Student: The target is an HD domain-containing protein from Anopheles atroparvus, with this sequence: MAGITSEELLKTYTKCVNFAAIKHRNQRRLDTEQTPYVNHPIGVAYILTAEAGVTNLEVLQAAILHDTVEDTETTFEEIETHFGATVRSLVQERHDC

The starting antibody Fv, numbered sequentially along each chain, is: VH: EVHLVESGGALVKPGGSLKLSCAASGFLLAYYHFSWVRQTPDKRLEWVATINNDGSNIYYPDSVKGQFTISRDNAKNTLYLQMSSLKSEDTAMYYCSITQHRMLLYWGQGTSVTVSS VL: DVLMTQTPLSLPVSLGDQASISCKSSQSLVSFFGINYLEWYLQKPGQSPKLLVYKASNRISGVPDRFSGSGSGTDFTLKISRVEAEDLGTYYCFQNKHRPYAFGGGTKLEIK

This is the structural model for those sequences.
């Protein structure tokens, strides 16, 4: 988090959550309630913070975005433009393995 | 309650074409990802295609790329597999499956394709 | 491509026995997040396959706790602590980390 203020961190994090929510807006989980899909990547980020103590911004953003390229029209270039090369690399490593 | 019913399987000659359908009921197809998986006579399973909920992302193994085309018509709640240039090794039971996180969560009953002279 | 090797090909048992099925992959299936992209499916005679275990060790809702998946990386095991008649059929492991995704060759669990 070197070089980022608490205010900028919050803005960047909420931008990421909003981006994922928009990209997954027409996707549902296969459960009895047909839950909006985006609660899955948000839940992953929650487990990382609340249970594993992970607070690195770029890791949390990658967790939120990890299915966007595979599941939606999102491109890796789009992720890099909005969230930087490190977030893109983390998402791409998950997608392309 | 969720139902997937595959259809369109037939006996075809080598070089022929066939279009398989997978009709969904009890849910909106538009919300979910789908895959086609085939089972050859020796009981081996092979993943052959995946399509996301709006068709913007489609994946195939190289073994069928350029030969098979997965598509969806969300208004008709139906998934398709167009197969061309069929070969004897394409003989199989073809299943459609609801896919989430690359998992094949629910499978239809399958439709049989036989490619023989 | 990832080669998936299951052993044994046939596993004859008596009801109540413990059964153990091995699946080995030619490439690692663990992500940098520590998730193993390995699943187990059961196909009963005359039926389509059904998912039992995902992420190597997580049972799908409704799967009895006598089923236990374990392993990481390239070596995975499915154990059934007390085989029941409804457990008979062919078990497949499936890797979904590397495209093309691939199944193992299957292990037929059958009565001695």
């Amino acid at each position: 988090m070197a070089g980022i203020t608490s205010e900028e961190l919050l803005k960047t994090y909420t931008k990421c959550v909003n981006f994922a929510a928009i990209k997954h807006r027409n996707q549902r989980r296969l459960d009895t309630e047909q839950t909006p899909y985006v609660n899955h990547p948000i839940g992953v980020a929650y487990i990382l913070t609340a249970e594993a103590g992970v607070t690195n911004l770029e890791v949390l953003q990658a967790a939120i975005l990890h299915d966007t390229v595979e599941d939606t029209e999102t491109t890796f270039e789009e992720i890099e433009t909005h969230f930087g090369a490190t977030v893109r690399s983390l998402v791409q490593e998950r997608h392309d393995c | 309650e969720v139902h997937l019913v595959e259809s369109g399987g037939a006996l075809v000659k080598p070089g022929g074409s066939l279009k398989l359908s997978c009709a969904a009921s009890g849910f909106l197809l538009a919300y979910y990802h789908f895959s086609w998986v085939r089972q050859t006579p020796d009981k081996r399973l092979e993943w052959v295609a995946t399509i996301n909920n709006d068709g913007s992302n489609i994946y195939y193994p190289d073994s069928v790329k350029g030969q098979f085309t997965i598509s969806r018509d969300n208004a008709k709640n139906t998934l398709y597999l167009q197969m061309s240039s069929l070969k004897s090794e394409d003989t199989a039971m073809y299943y459609c499956s609801i896919t989430q996180h690359r998992m094949l969560l629910y499978w239809g009953q399958g439709t049989s394709v036989t490619v023989s002279s | 491509d990832v080669l998936m090797t299951q052993t044994p090909l046939s596993l004859p048992v008596s009801l109540g026995d413990q059964a153990s099925i091995s699946c080995k992959s030619s490439q690692s299936l663990v992500s940098f997040f520590g998730i193993n992209y390995l699943e187990w499916y059961l196909q009963k005679p005359g039926q389509s396959p059904k998912l039992l275990v995902y992420k190597a060790s997580n049972r799908i809702s409704g799967v009895p706790d006598r089923f236990s998946g374990s392993g990481s990386g390239t070596d995975f095991t499915l154990k059934i602590s007390r085989v029941e008649a409804e457990d008979l059929g062919t078990y497949y492991c499936f890797q979904n980390k590397h495209r093309p995704y691939a199944f193992g060759g299957g292990t037929k669990l059958e009565i001695k």

Tutor: All structures and binding outcomes here are computed predictions, not measurements.

Student: The first design changes heavy-chain tyrosine 32 to tryptophan and serine 56 to alanine. In CDR-H1, Tyr32 lies against target Arg28, Arg29 and Leu30 and hydrogen-bonds to Arg29's backbone; Ser56 grazes Thr72 and Glu73. What happens?

Tutor: Predicted affinity falls sharply, and the antibody cannot be placed reliably. Tryptophan may be too bulky, though either substitution could be responsible.

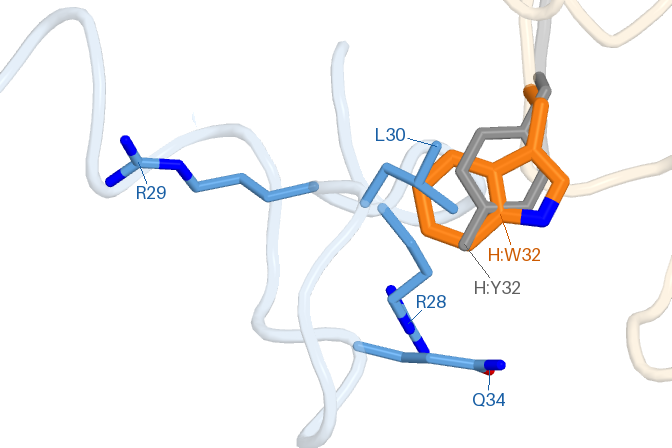
Heavy-chain tyrosine 32 to tryptophan near Arg28, Arg29 and Leu30, with the old side chain gray, the new orange and target residues blue. Dashes in these pictures mark polar contacts in a single prediction; the discussion ignores those that don't recur across predictions.

Student: What about heavy-chain tyrosine 31 to glutamate with arginine 102 to histidine? Tyr31 rests on target Arg28, their backbones hydrogen-bonded, while Arg102 in CDR-H3 forms a salt bridge with Glu70 but sits near positive Arg94.

Tutor: The modelled interaction gets much weaker, with no dependable pose. Losing the ring, the charge pair or both could explain it.

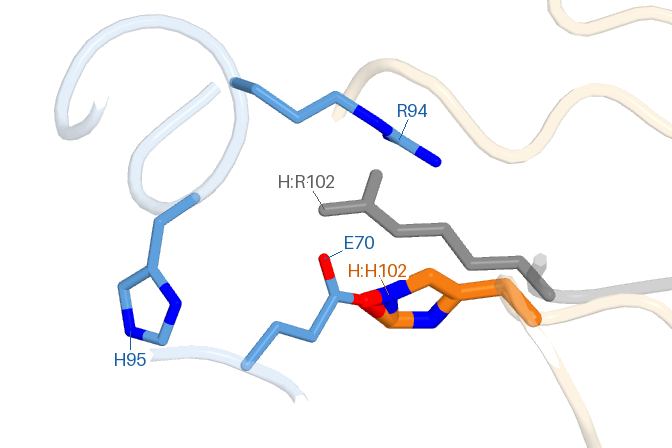
Heavy-chain arginine 102 to histidine, with target Glu70, Arg94 and His95.

Student: And heavy-chain tyrosine 31 to asparagine with aspartate 54 to serine? Tyr31 covers target Arg28, and Asp54 in CDR-H2 sits near the likewise negative Glu73.

Tutor: Predicted affinity falls, and the placement is uncertain. Removing a repulsion should help, so I suspect the lost ring, without being able to isolate it.

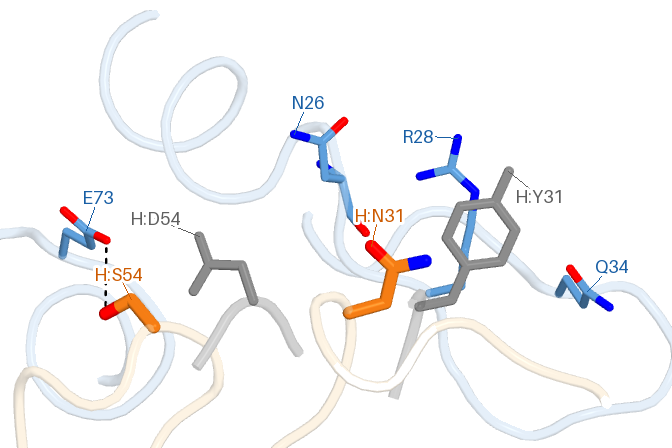
Heavy-chain tyrosine 31 to asparagine and aspartate 54 to serine, with target Asn26, Arg28 and Glu73.

Student: Next come heavy-chain tyrosine 59 to histidine and light-chain tyrosine 101 to serine. Tyr59 leans on target Glu70 and hydrogen-bonds to His95; Tyr101 only brushes Glu70.

Tutor: Predicted affinity holds about steady. His59 hardly reaches either partner and Ser101 has no lasting contact, so these tyrosines seem dispensable here. The starting design stays.

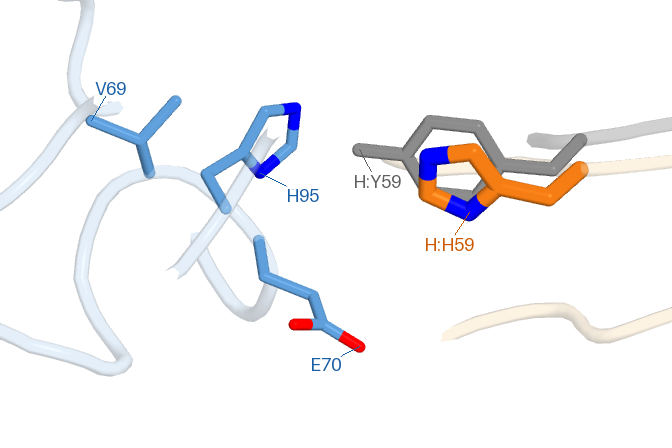
Heavy-chain tyrosine 59 to histidine, with target Val69, Glu70 and His95.

Student: How about heavy-chain asparagine 52 to leucine? This CDR-H2 residue touches target Asp71 and hydrogen-bonds to its backbone.

Tutor: The modelled interaction gets stronger, making this the best design so far. Leu52 packs against Asp71 and Thr72. Nearby, heavy-chain Asn53 replaces His33 in bonding to target Gln27, and Tyr59 replaces Asn57 at Glu70's backbone. Even polar residues offer carbon surfaces, and covering them may outweigh the lost hydrogen bond.

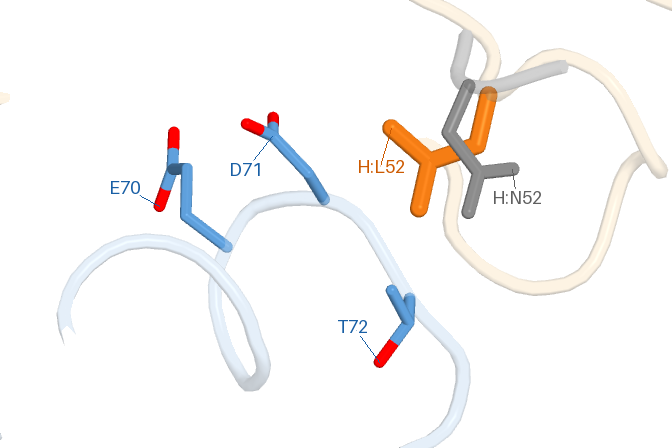
Heavy-chain asparagine 52 to leucine, with target Glu70, Asp71 and Thr72.

Student: Then heavy-chain histidine 101 to serine, with light-chain phenylalanine 33 to leucine? His101 hydrogen-bonds to target Tyr37 and Asp67 and presses on Tyr37 and His40. Phe33, in CDR-L1, meets Ala62, Ala63 and His66.

Tutor: Predicted affinity rises, and both substitutions carry forward. Ser101 keeps the Tyr37 bond, Leu33 retains Ala63 and His66, and light-chain Phe32 picks up Ala62, though heavy-chain Arg102 loses its Glu70 salt bridge. Smaller side chains may settle better against these helices, but neither gets sole credit.

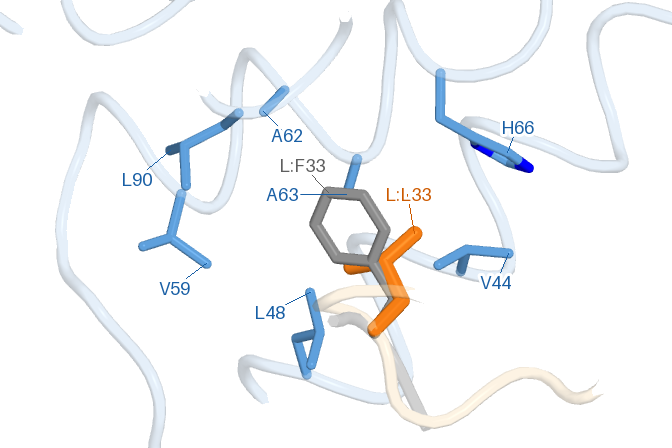
Light-chain phenylalanine 33 to leucine, with target Val44, Ala62, Ala63 and His66.

Student: Suppose we change heavy-chain tyrosine 32 to isoleucine and light-chain leucine 33 to glutamine? Tyr32 spans target Arg28 to Leu30; Leu33 sits against Ala63 and His66.

Tutor: Predicted affinity drops steeply, leaving no trustworthy pose. Isoleucine lacks the flat ring, and glutamine brings a polar amide to a largely nonpolar patch. Either could hurt.

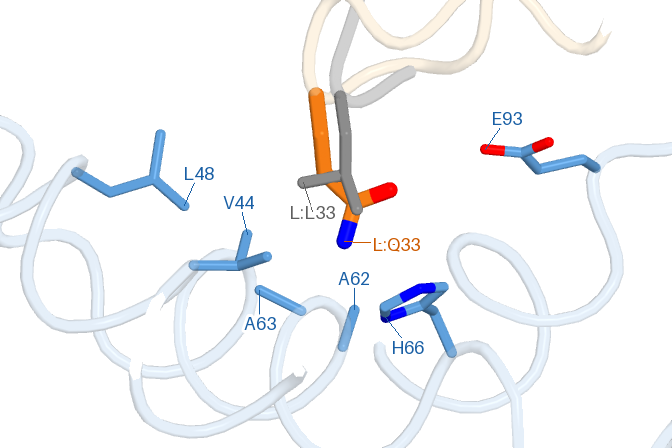
Light-chain leucine 33 to glutamine, with target Val44, Leu48, Ala63 and His66.

Student: What of heavy-chain alanine 30 to tyrosine and tyrosine 31 to aspartate? Ala30 skims target Asn26, and Tyr31 lies on Arg28.

Tutor: The modelled interaction becomes far weaker, and no clear arrangement emerges. An acid facing arginine sounds attractive, but may not replace a ring's broad contact. Tyr30 might also crowd the loop.

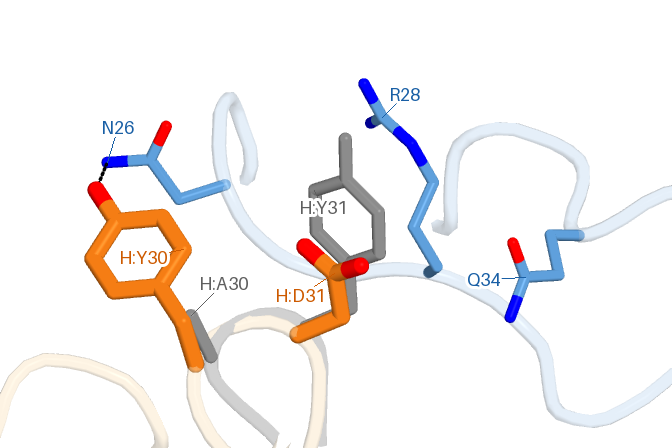
Heavy-chain alanine 30 to tyrosine and tyrosine 31 to aspartate, with target Asn26, Arg28 and Gln34.

Student: And heavy-chain leucine 52 to phenylalanine with light-chain tyrosine 37 to arginine? Leu52 covers target Asp71 and Thr72, while light-chain Tyr37 hydrogen-bonds to Arg94.

Tutor: Predicted affinity falls. Phe52 additionally reaches Glu70, but Arg37 finds no stable partner, and heavy-chain Asn53 lets go of Gln27. Target Arg94 may repel the new arginine, or the ring may displace its neighbours.

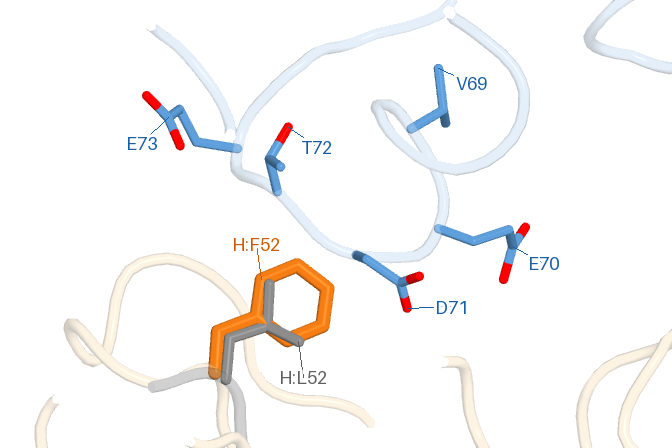
Heavy-chain leucine 52 to phenylalanine, with target Glu70, Asp71 and Thr72.

Student: What does heavy-chain tyrosine 32 to phenylalanine do alone? Tyr32 has that hydrogen bond to target Arg29's backbone, besides its packing.

Tutor: The modelled interaction barely changes, so Tyr32 stays. Phe32 loses the bond but still contacts Arg28, Arg29 and Leu30, suggesting the ring matters more than the hydroxyl.

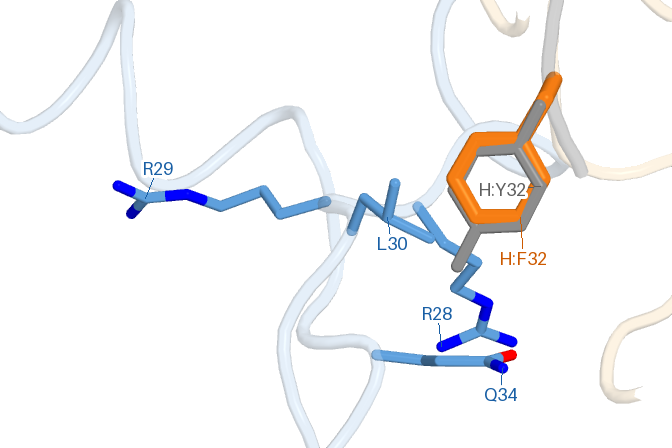
Heavy-chain tyrosine 32 to phenylalanine, with target Arg28, Arg29 and Leu30.

Student: Now take heavy-chain leucine 52 to asparagine and glutamine 100 to tryptophan. Leu52 touches target Asp71 and Thr72. Gln100, in CDR-H3, lies against Arg29 and Tyr37 and hydrogen-bonds to Leu30's backbone.

Tutor: Predicted affinity falls a long way, without a credible pose. This undoes an earlier gain, and tryptophan probably fits poorly where slender glutamine sat.

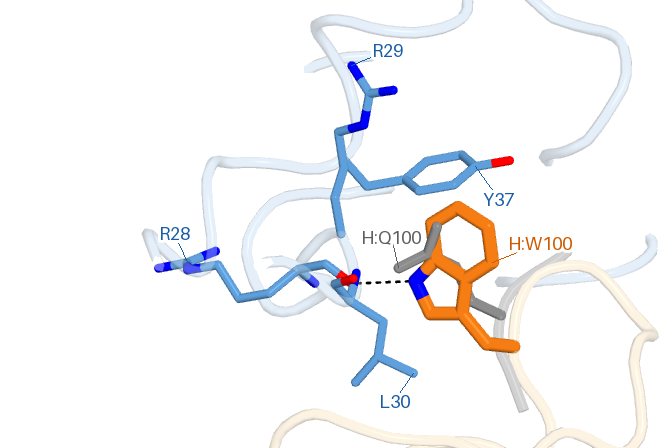
Heavy-chain glutamine 100 to tryptophan, with target Arg29, Leu30 and Tyr37.

Student: How does heavy-chain phenylalanine 27 to tyrosine fare? This CDR-H1 ring scarcely meets target Gln34.

Tutor: Predicted affinity is essentially unchanged, and Phe27 stays. Tyr27 and heavy-chain Tyr106 now touch Leu30, and Tyr32 bonds to Gln34. Why these additions bring no gain is unclear.

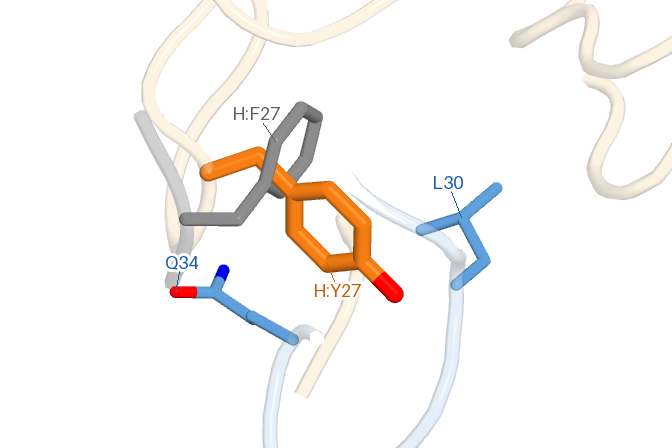
Heavy-chain phenylalanine 27 to tyrosine, with target Leu30 and Gln34.

Student: And light-chain lysine 55 to threonine, in CDR-L2? The lysine just grazes target His40.

Tutor: The modelled interaction stays much the same. Thr55 makes no persistent contact, so the original one probably contributes little. Lys55 remains.

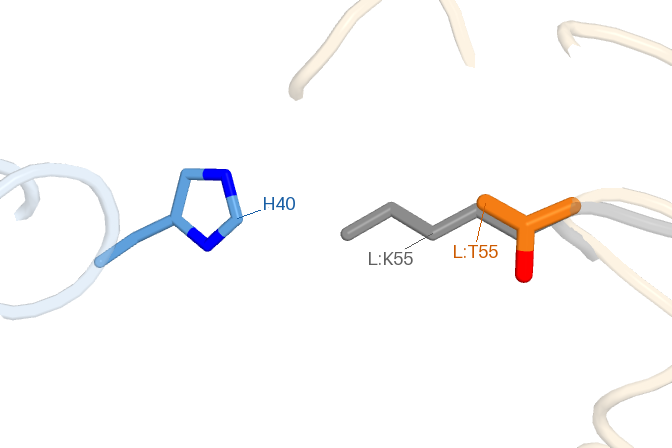
Light-chain lysine 55 to threonine, with target His40.

Student: What about light-chain serine 31 to threonine? This CDR-L1 serine has no regular target partner.

Tutor: Predicted affinity hardly moves, and Ser31 remains. Neighbouring Phe32 gains contact with target Val59, but threonine itself stays unengaged, which likely explains the indifference.

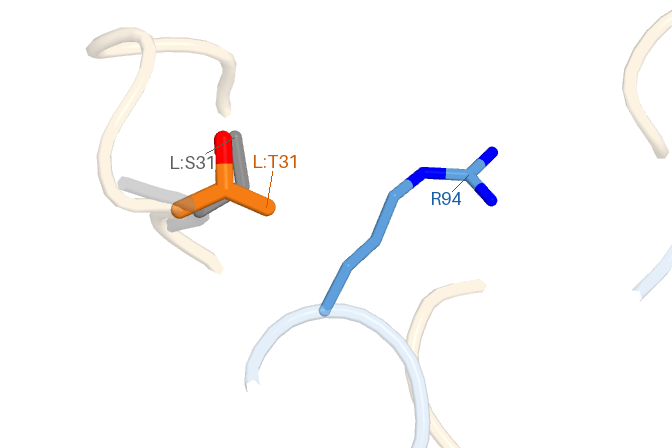
Light-chain serine 31 to threonine, with target Arg94.

Student: Consider heavy-chain aspartate 54 to threonine with glutamine 100 to glutamate. Asp54 is near target Glu73; Gln100 contacts Arg29, Tyr37 and Leu30's backbone.

Tutor: Predicted affinity rises, giving a new best design so far. Glu100 keeps those contacts and adds a salt bridge to Arg29. Thr54 removes the like-charge pairing and brushes Asn26, while heavy-chain Ser101 gains a bond to Asp71 and Asn53 releases Gln27. Better charge matching is the likely reason, though the two contributions cannot be separated.

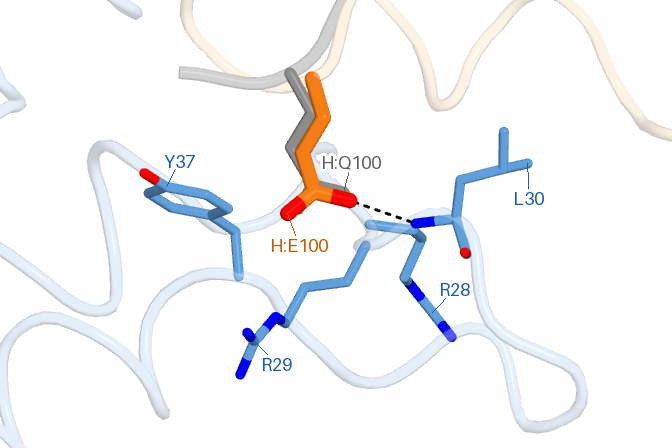
Heavy-chain glutamine 100 to glutamate, with target Arg29, Leu30 and Tyr37.

Student: Then heavy-chain histidine 33 to asparagine? His33, in CDR-H1, hydrogen-bonds to target Gln27 and packs against Gln27 and Asp71.

Tutor: The modelled interaction gets weaker. Asn33 hardly reaches either, and heavy-chain Ser101 trades its Asp71 bond for Tyr37 and Asp67. Although Asn53 bonds to Gln27 instead, histidine's ring apparently bridges the two target loops better.

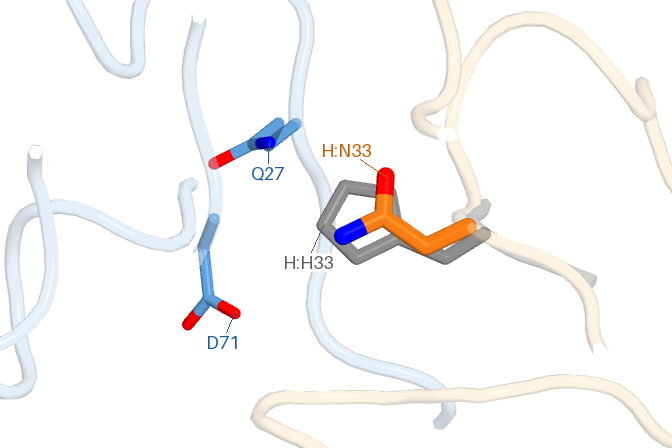
Heavy-chain histidine 33 to asparagine, with target Gln27 and Asp71.

Student: And heavy-chain tyrosine 32 to phenylalanine with light-chain lysine 97 to arginine? Tyr32 lies along target Arg28 to Leu30, and Lys97 in CDR-L3 lightly touches Glu93.

Tutor: Predicted affinity stays level, so neither is kept. Phe32 preserves the packing and reaches Gln34, while Arg97 forms a salt bridge with Glu93. That pair may gain little over being surrounded by water.

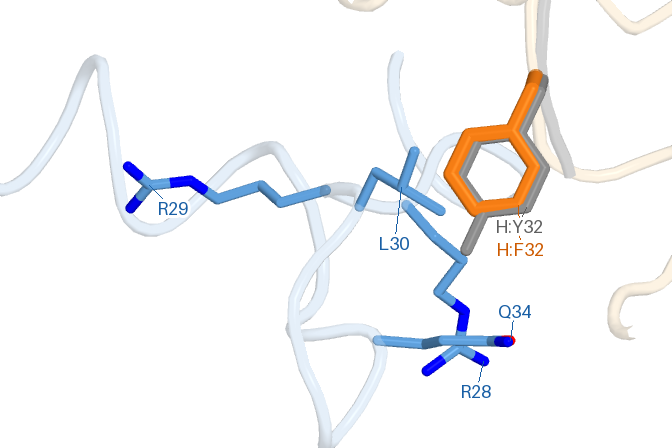
Heavy-chain tyrosine 32 to phenylalanine, with target Arg28, Arg29, Leu30 and Gln34.

Student: Which design is best overall?

Tutor: The one carrying heavy-chain Leu52, Thr54, Glu100 and Ser101 with light-chain Leu33. Its predicted affinity is far above the start's, and its interface is confidently modelled: VH: EVHLVESGGALVKPGGSLKLSCAASGFLLAYYHFSWVRQTPDKRLEWVATILNTGSNIYYPDSVKGQFTISRDNAKNTLYLQMSSLKSEDTAMYYCSITESRMLLYWGQGTSVTVSS VL: DVLMTQTPLSLPVSLGDQASISCKSSQSLVSFLGINYLEWYLQKPGQSPKLLVYKASNRISGVPDRFSGSGSGTDFTLKISRVEAEDLGTYYCFQNKHRPYAFGGGTKLEIK

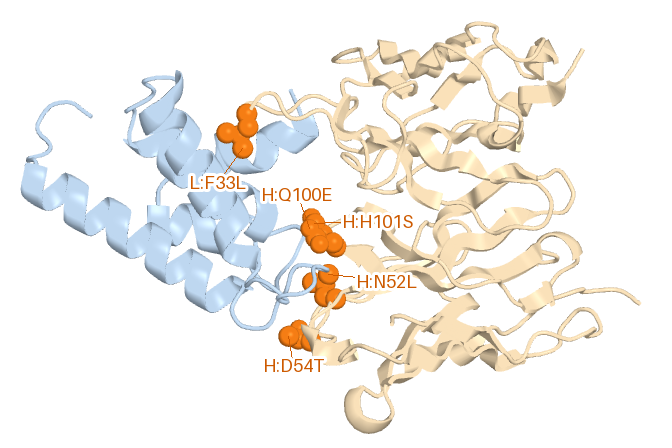
The final complex, with the target pale blue, the binder pale orange and side chains differing from the start as orange spheres.

Student: So what does this target want from a binder?

Tutor: Along the target's Gln27 to Leu30 loop, the predictions favor heavy-chain rings: tyrosine at 31, tyrosine or phenylalanine at 32, and histidine at 33. Heavy-chain Ile98 and Leu105 add nonpolar contact with Leu30. Against Asp71 and Thr72, they favor leucine at heavy-chain 52.

With evidence from paired substitutions only, they also favor heavy-chain glutamate at 100 facing Arg29, small serine at 101 and a neutral residue at 54, plus light-chain leucine at 33 against Val44, Ala63 and His66. In the final model, heavy-chain Arg102 and light-chain Arg99 pair with target Asp67 and Glu70, respectively.

They argue against asparagine at heavy-chain 33 and, less certainly, tryptophan at heavy-chain 32 or 100, removing the rings at heavy-chain 31 or 32, glutamine at light-chain 33, and added positive charge beside target Arg94. Extra peripheral contacts alone bring no clear predicted gain.